The target is a bacterial DUF1232 domain-containing protein, and the sequence used here may be just one domain of it. Its binding site is a mostly helical surface, with a hydrophobic strip bordered by positively charged side chains.

Target sequence: MNLVKAKKEAQKYIKLMPKFLKLLYKLLKDPRVPAKDKTILAAAIVYLMNPLDFIPDMIPFFGMVDDLYLVGLALLRLLYHTNEQVLRDNWEGEEDIVSLVKKIVEIGVKLLPPRVRESVLGSFE

The starting design is a minibinder of 63 residues: SPMEDFLLDIADIVIRQHREHPSDEVIDNSALVAYLLAPLSPEASRRLATAVEEVRREKAAAQ

Backbone model:
């Protein structure tokens, strides 16, 4: 998959961002989620609501992809520390949330420089 | 406002988590949440930052 195709596919998932934010908030309240994962969920939610983004946001599309990738990483980390049912119980969309998380992270990894991509893949082993 | 209420709720949840589980990672992440809250809700940020400092002092005193 080339970078152009990866960016187009990411735009498809950006439409789901409101549902992802709701999912993060529901997981924040779910007692099955460990405390350290809850603090990461809270940080992700607040970051996504910050209008400044942190500097510099010269390309709005890249800001949207970063937000989507942040969601994917937070949820993938949660899959490692809990189980798929925790995500499924809290997801209100029609899509398979586990498949969505894996696809979003895969797309984000492909948009990263190779050095960063290797580090990210290693951290989820 | 509904937005302010939402942000205060997030702060309250984080306060409970880091008090129940005061690991260095949880405490540092809670401080990060307070930092991110500041431009959105100074009150939520203040509540969480105060709670973080309290837990840090309690943890330091227990050593």
């Amino acid at each position: 998959m080339n970078l152009v195709k990866a960016k187009k596919e990411a735009q498809k998932y950006i439409k789901l961002m409101p549902k992802f934010l709701k999912l993060l908030y529901k997981l924040l309240k779910d007692p099955r989620v460990p405390a350290k994962d809850k603090t990461i969920l809270a940080a992700a939610i607040v970051y996504l609501m910050n209008p400044l983004d942190f500097i510099p946001d010269m390309i709005p599309f890249f800001g949207m992809v970063d937000d989507l990738y942040l969601v994917g990483l937070a949820l993938l980390r949660l899959l490692y520390h809990t189980n798929e049912q925790v995500l499924r119980d809290n997801w209100e969309g029609e899509e398979d949330i586990v498949s969505l998380v894996k696809k979003i992270v895969e797309i984000g990894v492909k948009l990263l420089p190779p050095r960063v991509r290797e580090s990210v893949l290693g951290s989820f082993e | 406002s509904p937005m302010e209420d939402f942000l205060l709720d997030i702060a309250d949840i984080v306060i409970r988590q880091h008090r129940e589980h005061p690991s260095d990672e949880v405490i540092d992440n809670s401080a990060l949440v307070a930092y991110l809250l500041a431009p959105l809700s100074p009150e939520a940020s203040r509540r969480l930052a105060t709670a973080v400092e309290e837990v840090r002092r309690e943890k330091a005193a227990a050593q």

All structures and outcomes described here are computed predictions, and none comes from an experiment.

Binder helix 1 initially lays F6, I10 and I13 across a patch formed by target Y25, L28, K29, I45 and M49. Helix 2 follows the target from A35 to N50. Replacements always refer to the binder, and each mutant is built on the best design so far.

Is binding to the target enhanced by the F6W+V33F mutant?

Result: No, predicted binding is greatly diminished, and no reliable bound structure emerges. Binder F6 originally rests on target Y25, I45 and M49, and V33 on target A42 and A43. Both replacements add bulk, so crowding is a plausible cause, particularly where the small alanines let the helices approach closely.

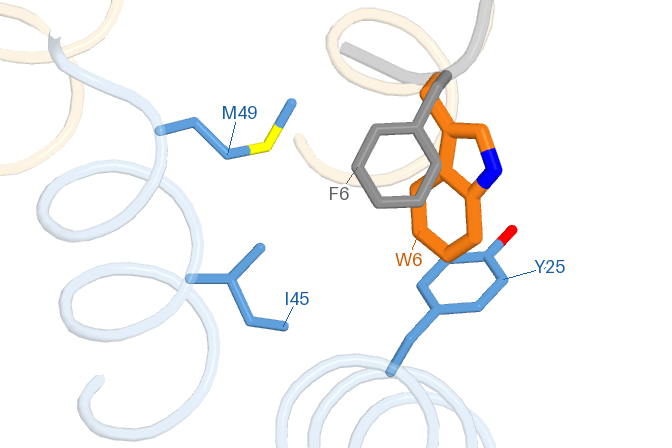
F6W is laid onto the earlier design's pose near target Y25, I45 and M49, with the old side chain gray, the new one orange and target residues blue. The close-ups each come from a single predicted structure, whose polar contacts are dashed; the text counts only contacts that most of the models share.

Where does V26T+V33I stand relative to the best design so far?

Result: Far behind in predicted binding, with its placement uncertain. Threonine brings a hydroxyl to the spot where V26 meets target A35 and K36, while isoleucine adds a carbon opposite target A42 and A43. At least one valine site seems sensitive to even modest changes.

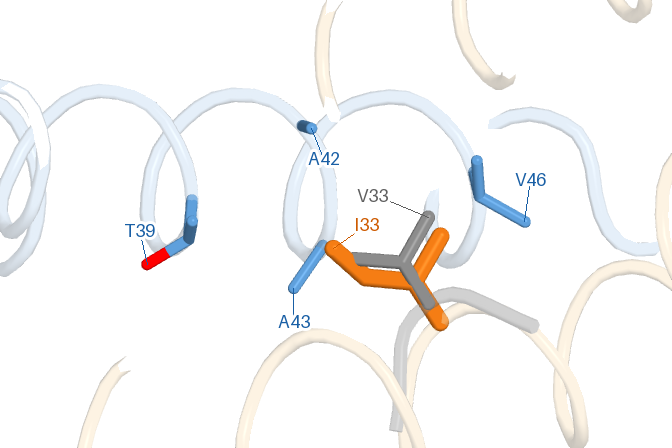
V33I is shown with target T39, A42, A43 and V46.

How does V26A+L40H affect this binder?

Result: It probably underperforms the starting design by a wide margin. Alanine would reach less of target A35 and K36, and histidine puts a polar ring where leucine lies against target M49 and N50. Lost packing is only an inference, since the new contacts cannot be trusted.

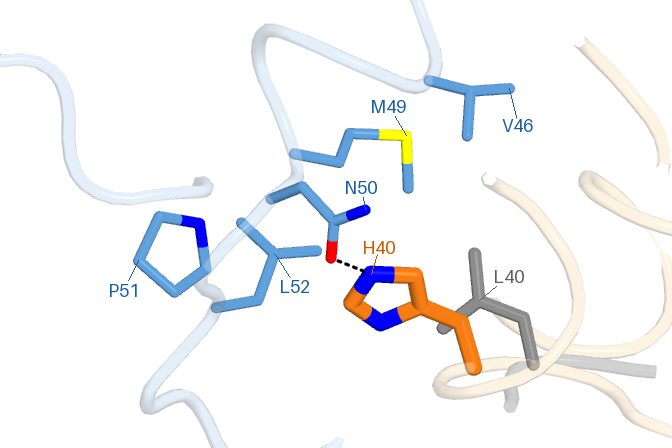
L40H is shown with target V46, M49, N50 and P51.

Does Q17K+E25Q enhance binding?

Result: No, computed binding falls sharply, and the complex has no dependable arrangement. Binder Q17 sits against target A35 and K38, where a lysine could be repelled. Glutamine at position 25 gives up the charge behind the salt bridge to target R77. Both replacements make the binder more positive beside a positive surface.

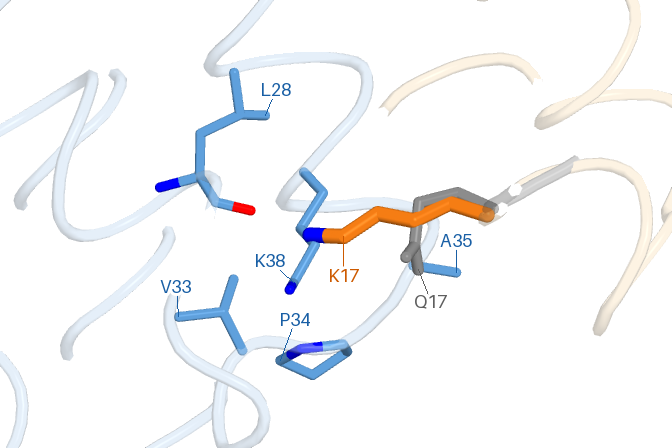
Q17K is overlaid on the earlier pose near target L28, A35 and K38.

Where does P39A+L40Q stand against the best design so far?

Result: Ahead in predicted binding, and both replacements are carried forward. Q40 keeps leucine's contacts with target M49 and N50 and adds a hydrogen bond to the backbone of target V46. Binder P39 only grazes target N50, and A39 has no lasting contact. Elsewhere, I10 gains packing against target A42 and I45. The new hydrogen bond may help, but so may removing a proline from helix 2.

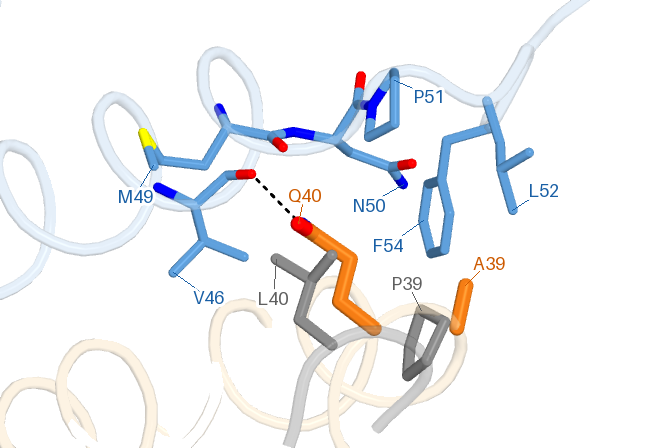
P39A+L40Q is shown with target V46, M49, N50 and P51.

How does H21N+Q40L compare with the best design so far?

Result: It probably underperforms. N21 touches target A35, as the histidine does. The restored leucine lies against target M49 and P51 but cannot make glutamine's hydrogen bond to target V46. This supports a role for that bond, although H21N may share the blame.

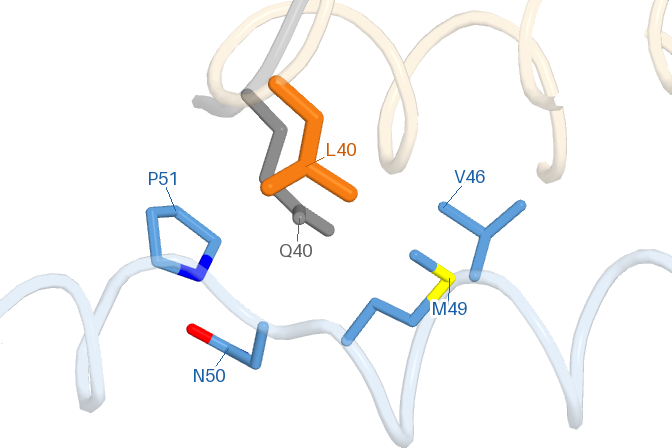
Q40L is shown with target V46, M49, N50 and P51.

Is binding enhanced by Q17M+N29K?

Result: No, it is predicted to be much weaker, with no settled binding position. Binder N29 forms a hydrogen bond with target T39, which a longer lysine may lose while bringing positive charge near target K36. Methionine also removes the polar amide beside target K38.

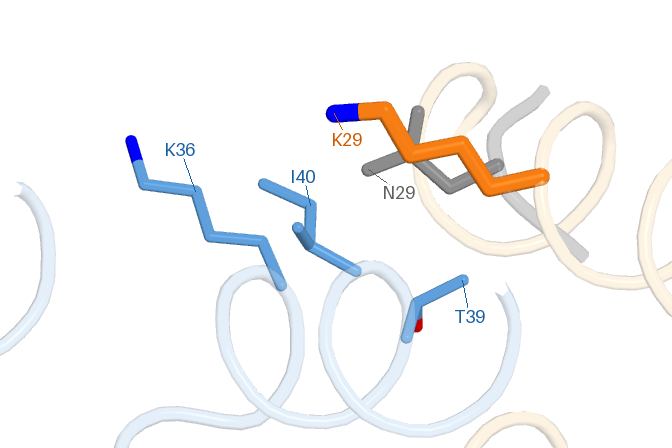
N29K is shown with target K36, T39 and I40.

Where does F6L+L36R stand in binding the target?

Result: Far behind the best design so far in the predictions, which cannot place it reliably. Leucine removes the ring that meets target Y25 and I45. Arginine puts a charge where L36 covers target A43 and V46, a nonpolar patch unlikely to compensate it for losing water.

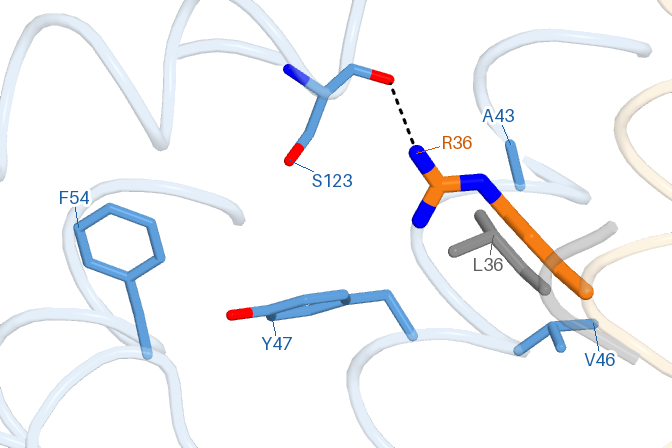
L36R is shown with target A43, V46, Y47 and F54.

What effect does I10L+L37W have on this binder?

Result: It probably performs far worse, and its bound structure is unresolved. Binder I10 fits among target Y25, A42 and I45, while L37 touches target V46. Both positions stay hydrophobic, so the trouble may be shape: leucine branches differently from isoleucine, and tryptophan needs much more room.

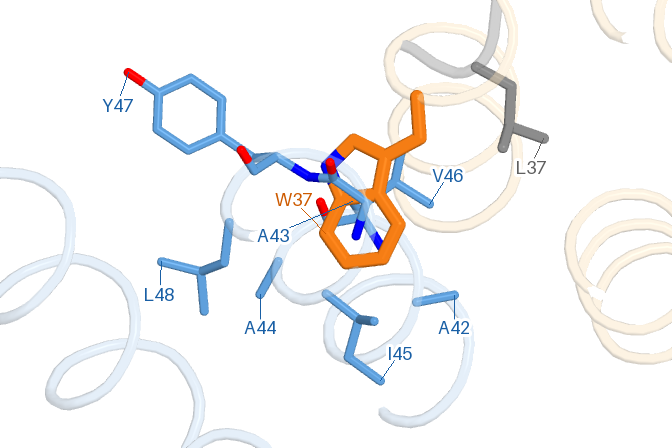
L37W is overlaid on the earlier pose near target A42, I45 and V46.

Does the D9N+V26Y mutant bind the target better?

Result: No, modelled binding is greatly diminished, without a convincing complex. Binder D9 forms a hydrogen bond with target Y25, and neutral asparagine may be a weaker partner. Tyrosine may also be too large for valine's place against target A35 and K36.

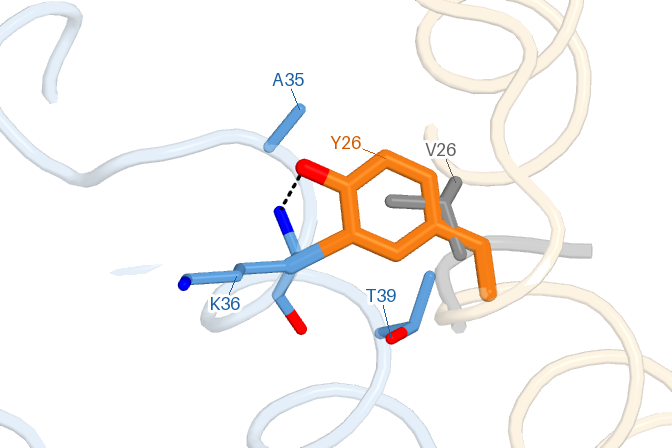
V26Y is shown with target A35, K36 and T39.

Where does D9H+L36R stand relative to the best design so far?

Result: Far behind in predicted binding, with no trustworthy contacts to inspect. Histidine may disrupt the hydrogen bond to target Y25, and arginine again replaces the leucine facing target A43 and V46. A second setback casts suspicion on L36R, though neither mutant isolates it.

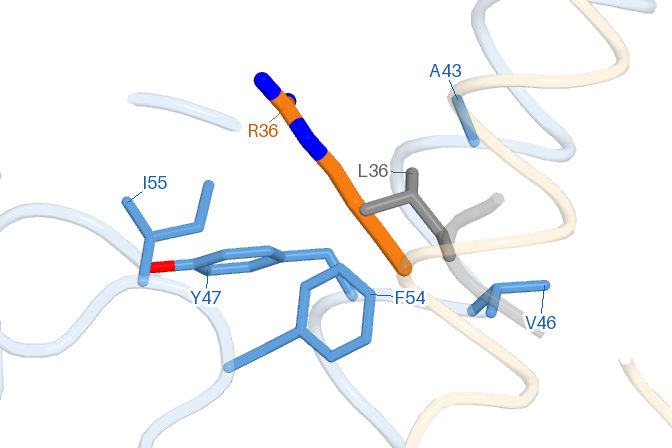
L36R is overlaid on the earlier pose near target A43, V46, Y47 and F54.

How does F6M+D9W affect binding?

Result: The mutant probably underperforms badly, and its position on the target is unclear. Both original residues engage target Y25, F6 through packing and D9 through a hydrogen bond. Exchanging them for a flexible chain and a bulky ring may dismantle the fit around that tyrosine.

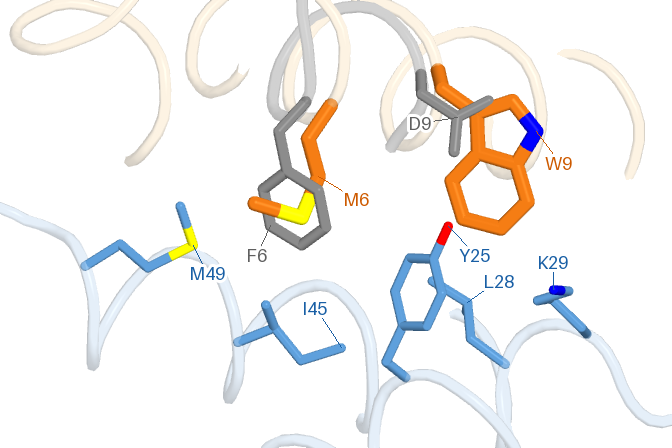
F6M+D9W is shown with target Y25, L28, K29, I45 and M49.

Is binding enhanced by F6Y+L37F?

Result: No, it is predicted to be greatly diminished. Y6 keeps contact with target Y25 but trades target I45 for M49. F37 still touches target V46, and D9 even gains a salt bridge to target K29. These contacts do not explain so large a drop.

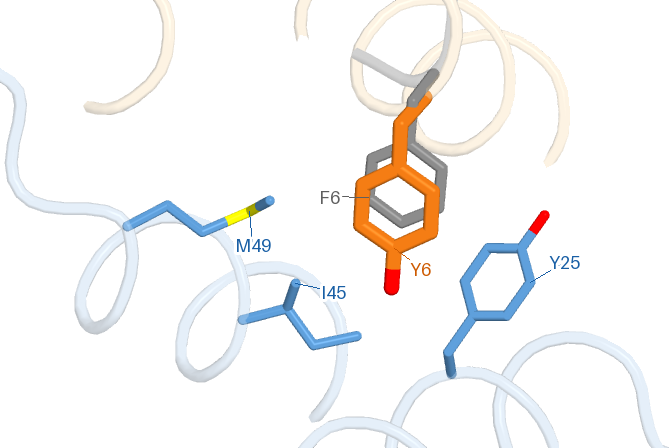
F6Y is shown with target Y25, I45 and M49.

Where does V33A+L36N stand against the best design so far?

Result: Far behind in computed binding, with no well-defined complex. Binder V33 and L36 together cover target A42, A43 and V46. Shrinking one and making the other polar probably strips hydrophobic packing from the middle of the interface.

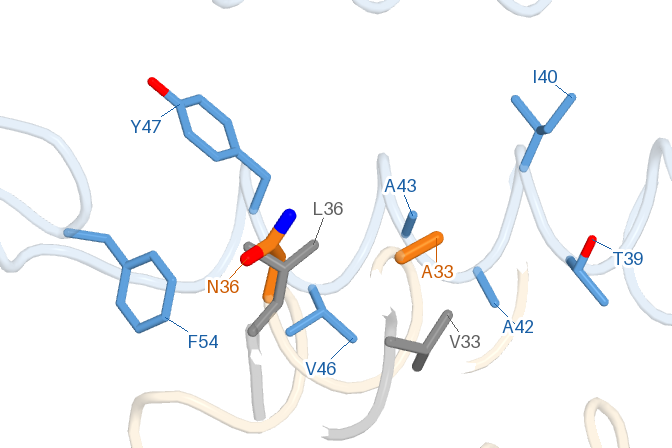
V33A+L36N is overlaid on the earlier pose near target A42, A43 and V46.

How does the binder fare with D9Y+A39F?

Result: It probably falls well short of the best design so far, and its placement is doubtful. Tyrosine removes the carboxylate that bonds to target Y25, while phenylalanine adds bulk where A39 has no regular target partner. Every replacement of D9 so far accompanies a large loss, suggesting that aspartate matters.

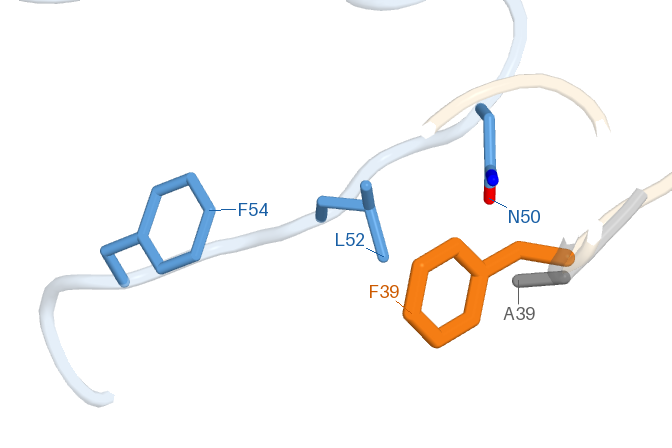
A39F is shown with target N50, L52 and F54.

Does L32K+L37R enhance binding?

Result: No, expected binding is much poorer, and no credible bound arrangement appears. Arginine introduces charge where L37 meets target V46. Binder L32 has no persistent target contact, so any harm from lysine might come through the binder's fold or overall charge.

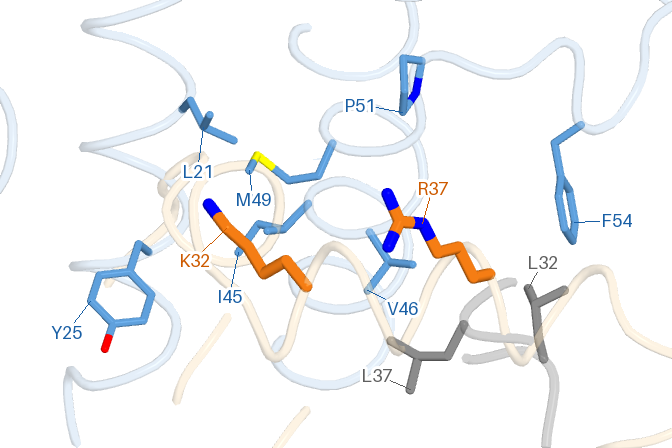
L32K+L37R is overlaid on the earlier pose near target I45, V46, M49 and F54.

Where does F6V+Q17E stand relative to the best design so far?

Result: Ahead in predicted binding, and both replacements are carried forward. Where Q17 simply rests against target K38, E17 adds a salt bridge to it and also touches target A35. V6 keeps target Y25 and exchanges target I45 for M49. Elsewhere, L7 reaches target M49, I10 reaches target V46, and D9 pairs with target K29.

Charge matching fits the earlier losses involving Q17K and Q17M. Valine may also let helix 1 settle differently, but the two contributions cannot be separated.

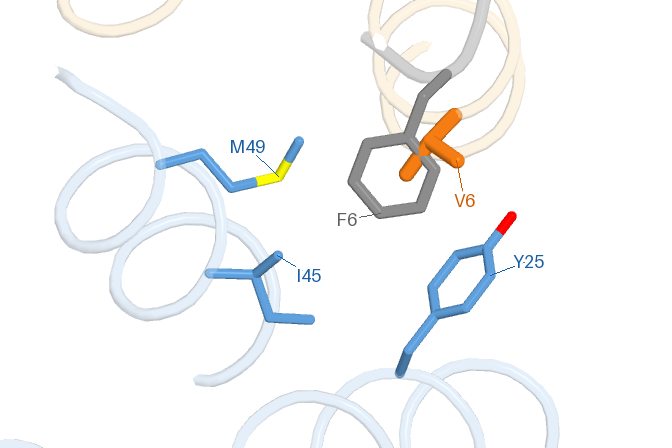
F6V is shown with target Y25, I45 and M49.

How does D5E+S45G compare with the best design so far?

Result: It probably matches it and is not kept. Neither position 5 in helix 1 nor position 45 in helix 3 holds a contact with the target, before or after. Binder E17 loses its touch on target A35 at no evident cost.

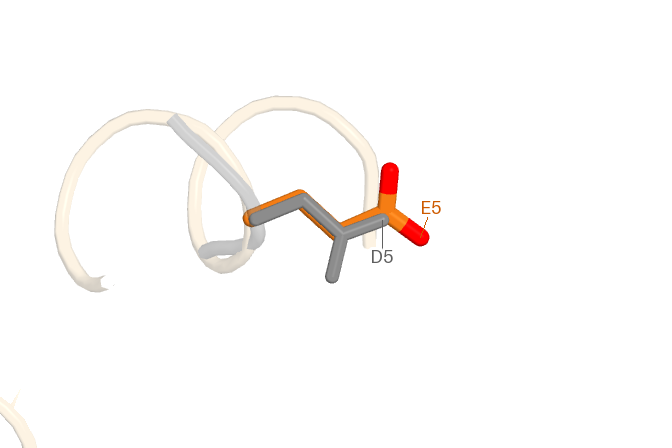
D5E is shown, with no target residue near enough to draw.

Is binding enhanced by E43R+R46A?

Result: No, predicted binding is essentially unaltered, and the mutant is set aside. These helix 3 positions make no consistent target contact with either the old or the new side chains. Binder R16 comes close to the like charge of target K38, without an apparent net penalty.

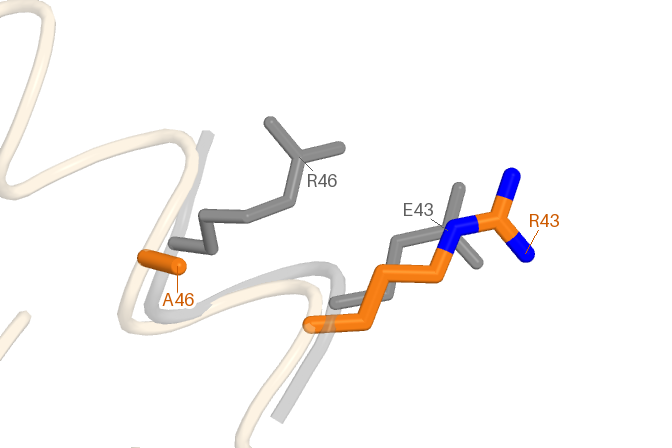
E43R+R46A is shown, with no target residue near enough to draw.

The best design overall carries F6V+Q17E+P39A+L40Q. It has a confidently modelled interface and is predicted to bind far better than the starting design.

Final sequence: SPMEDVLLDIADIVIREHREHPSDEVIDNSALVAYLLAAQSPEASRRLATAVEEVRREKAAAQ

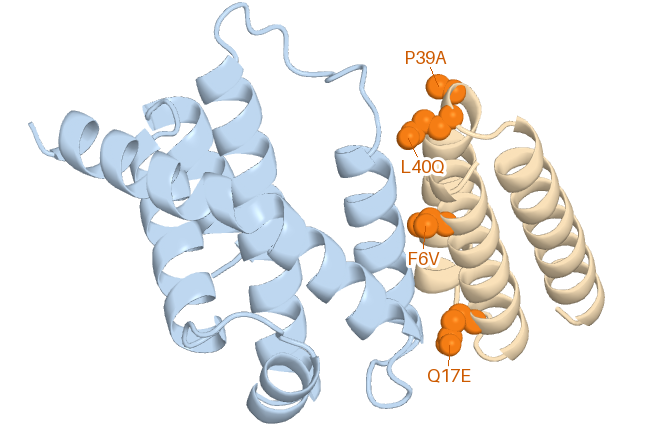
The whole final complex shows the target in pale blue and the binder in pale orange, with the side chains of F6V+Q17E+P39A+L40Q as orange spheres.

Against this target, the predictions favor a hydrophobic center made of aliphatic side chains. On binder helix 1, M3, V6, L7, I10 and I13 cover the surface around target Y25, L28, I45 and M49. On helix 2, V26 fits against target A35 and K36, while V33, L36 and L37 cover target A42, A43 and V46.

Around that center, they favor acidic residues facing the target's positive charges: D9 for target K29, E17 for target K38 and E25 for target R77. D9 also forms a hydrogen bond with target Y25, and amides supply others, from N29 to target T39 and from Q40 to the backbone of target V46.

Because the replacements come in pairs, the warnings about individual positions remain inferences. The predictions argue against aromatic bulk at binder positions 26, 33 and 37, tyrosine or tryptophan at 6, and charged or polar side chains at 36 and 37. They also discourage removing the interface acids, placing lysine at 17 or 29, or making even small changes to V26 and V33. The replacements tried at 5, 43, 45 and 46, away from the interface, leave predicted binding about the same.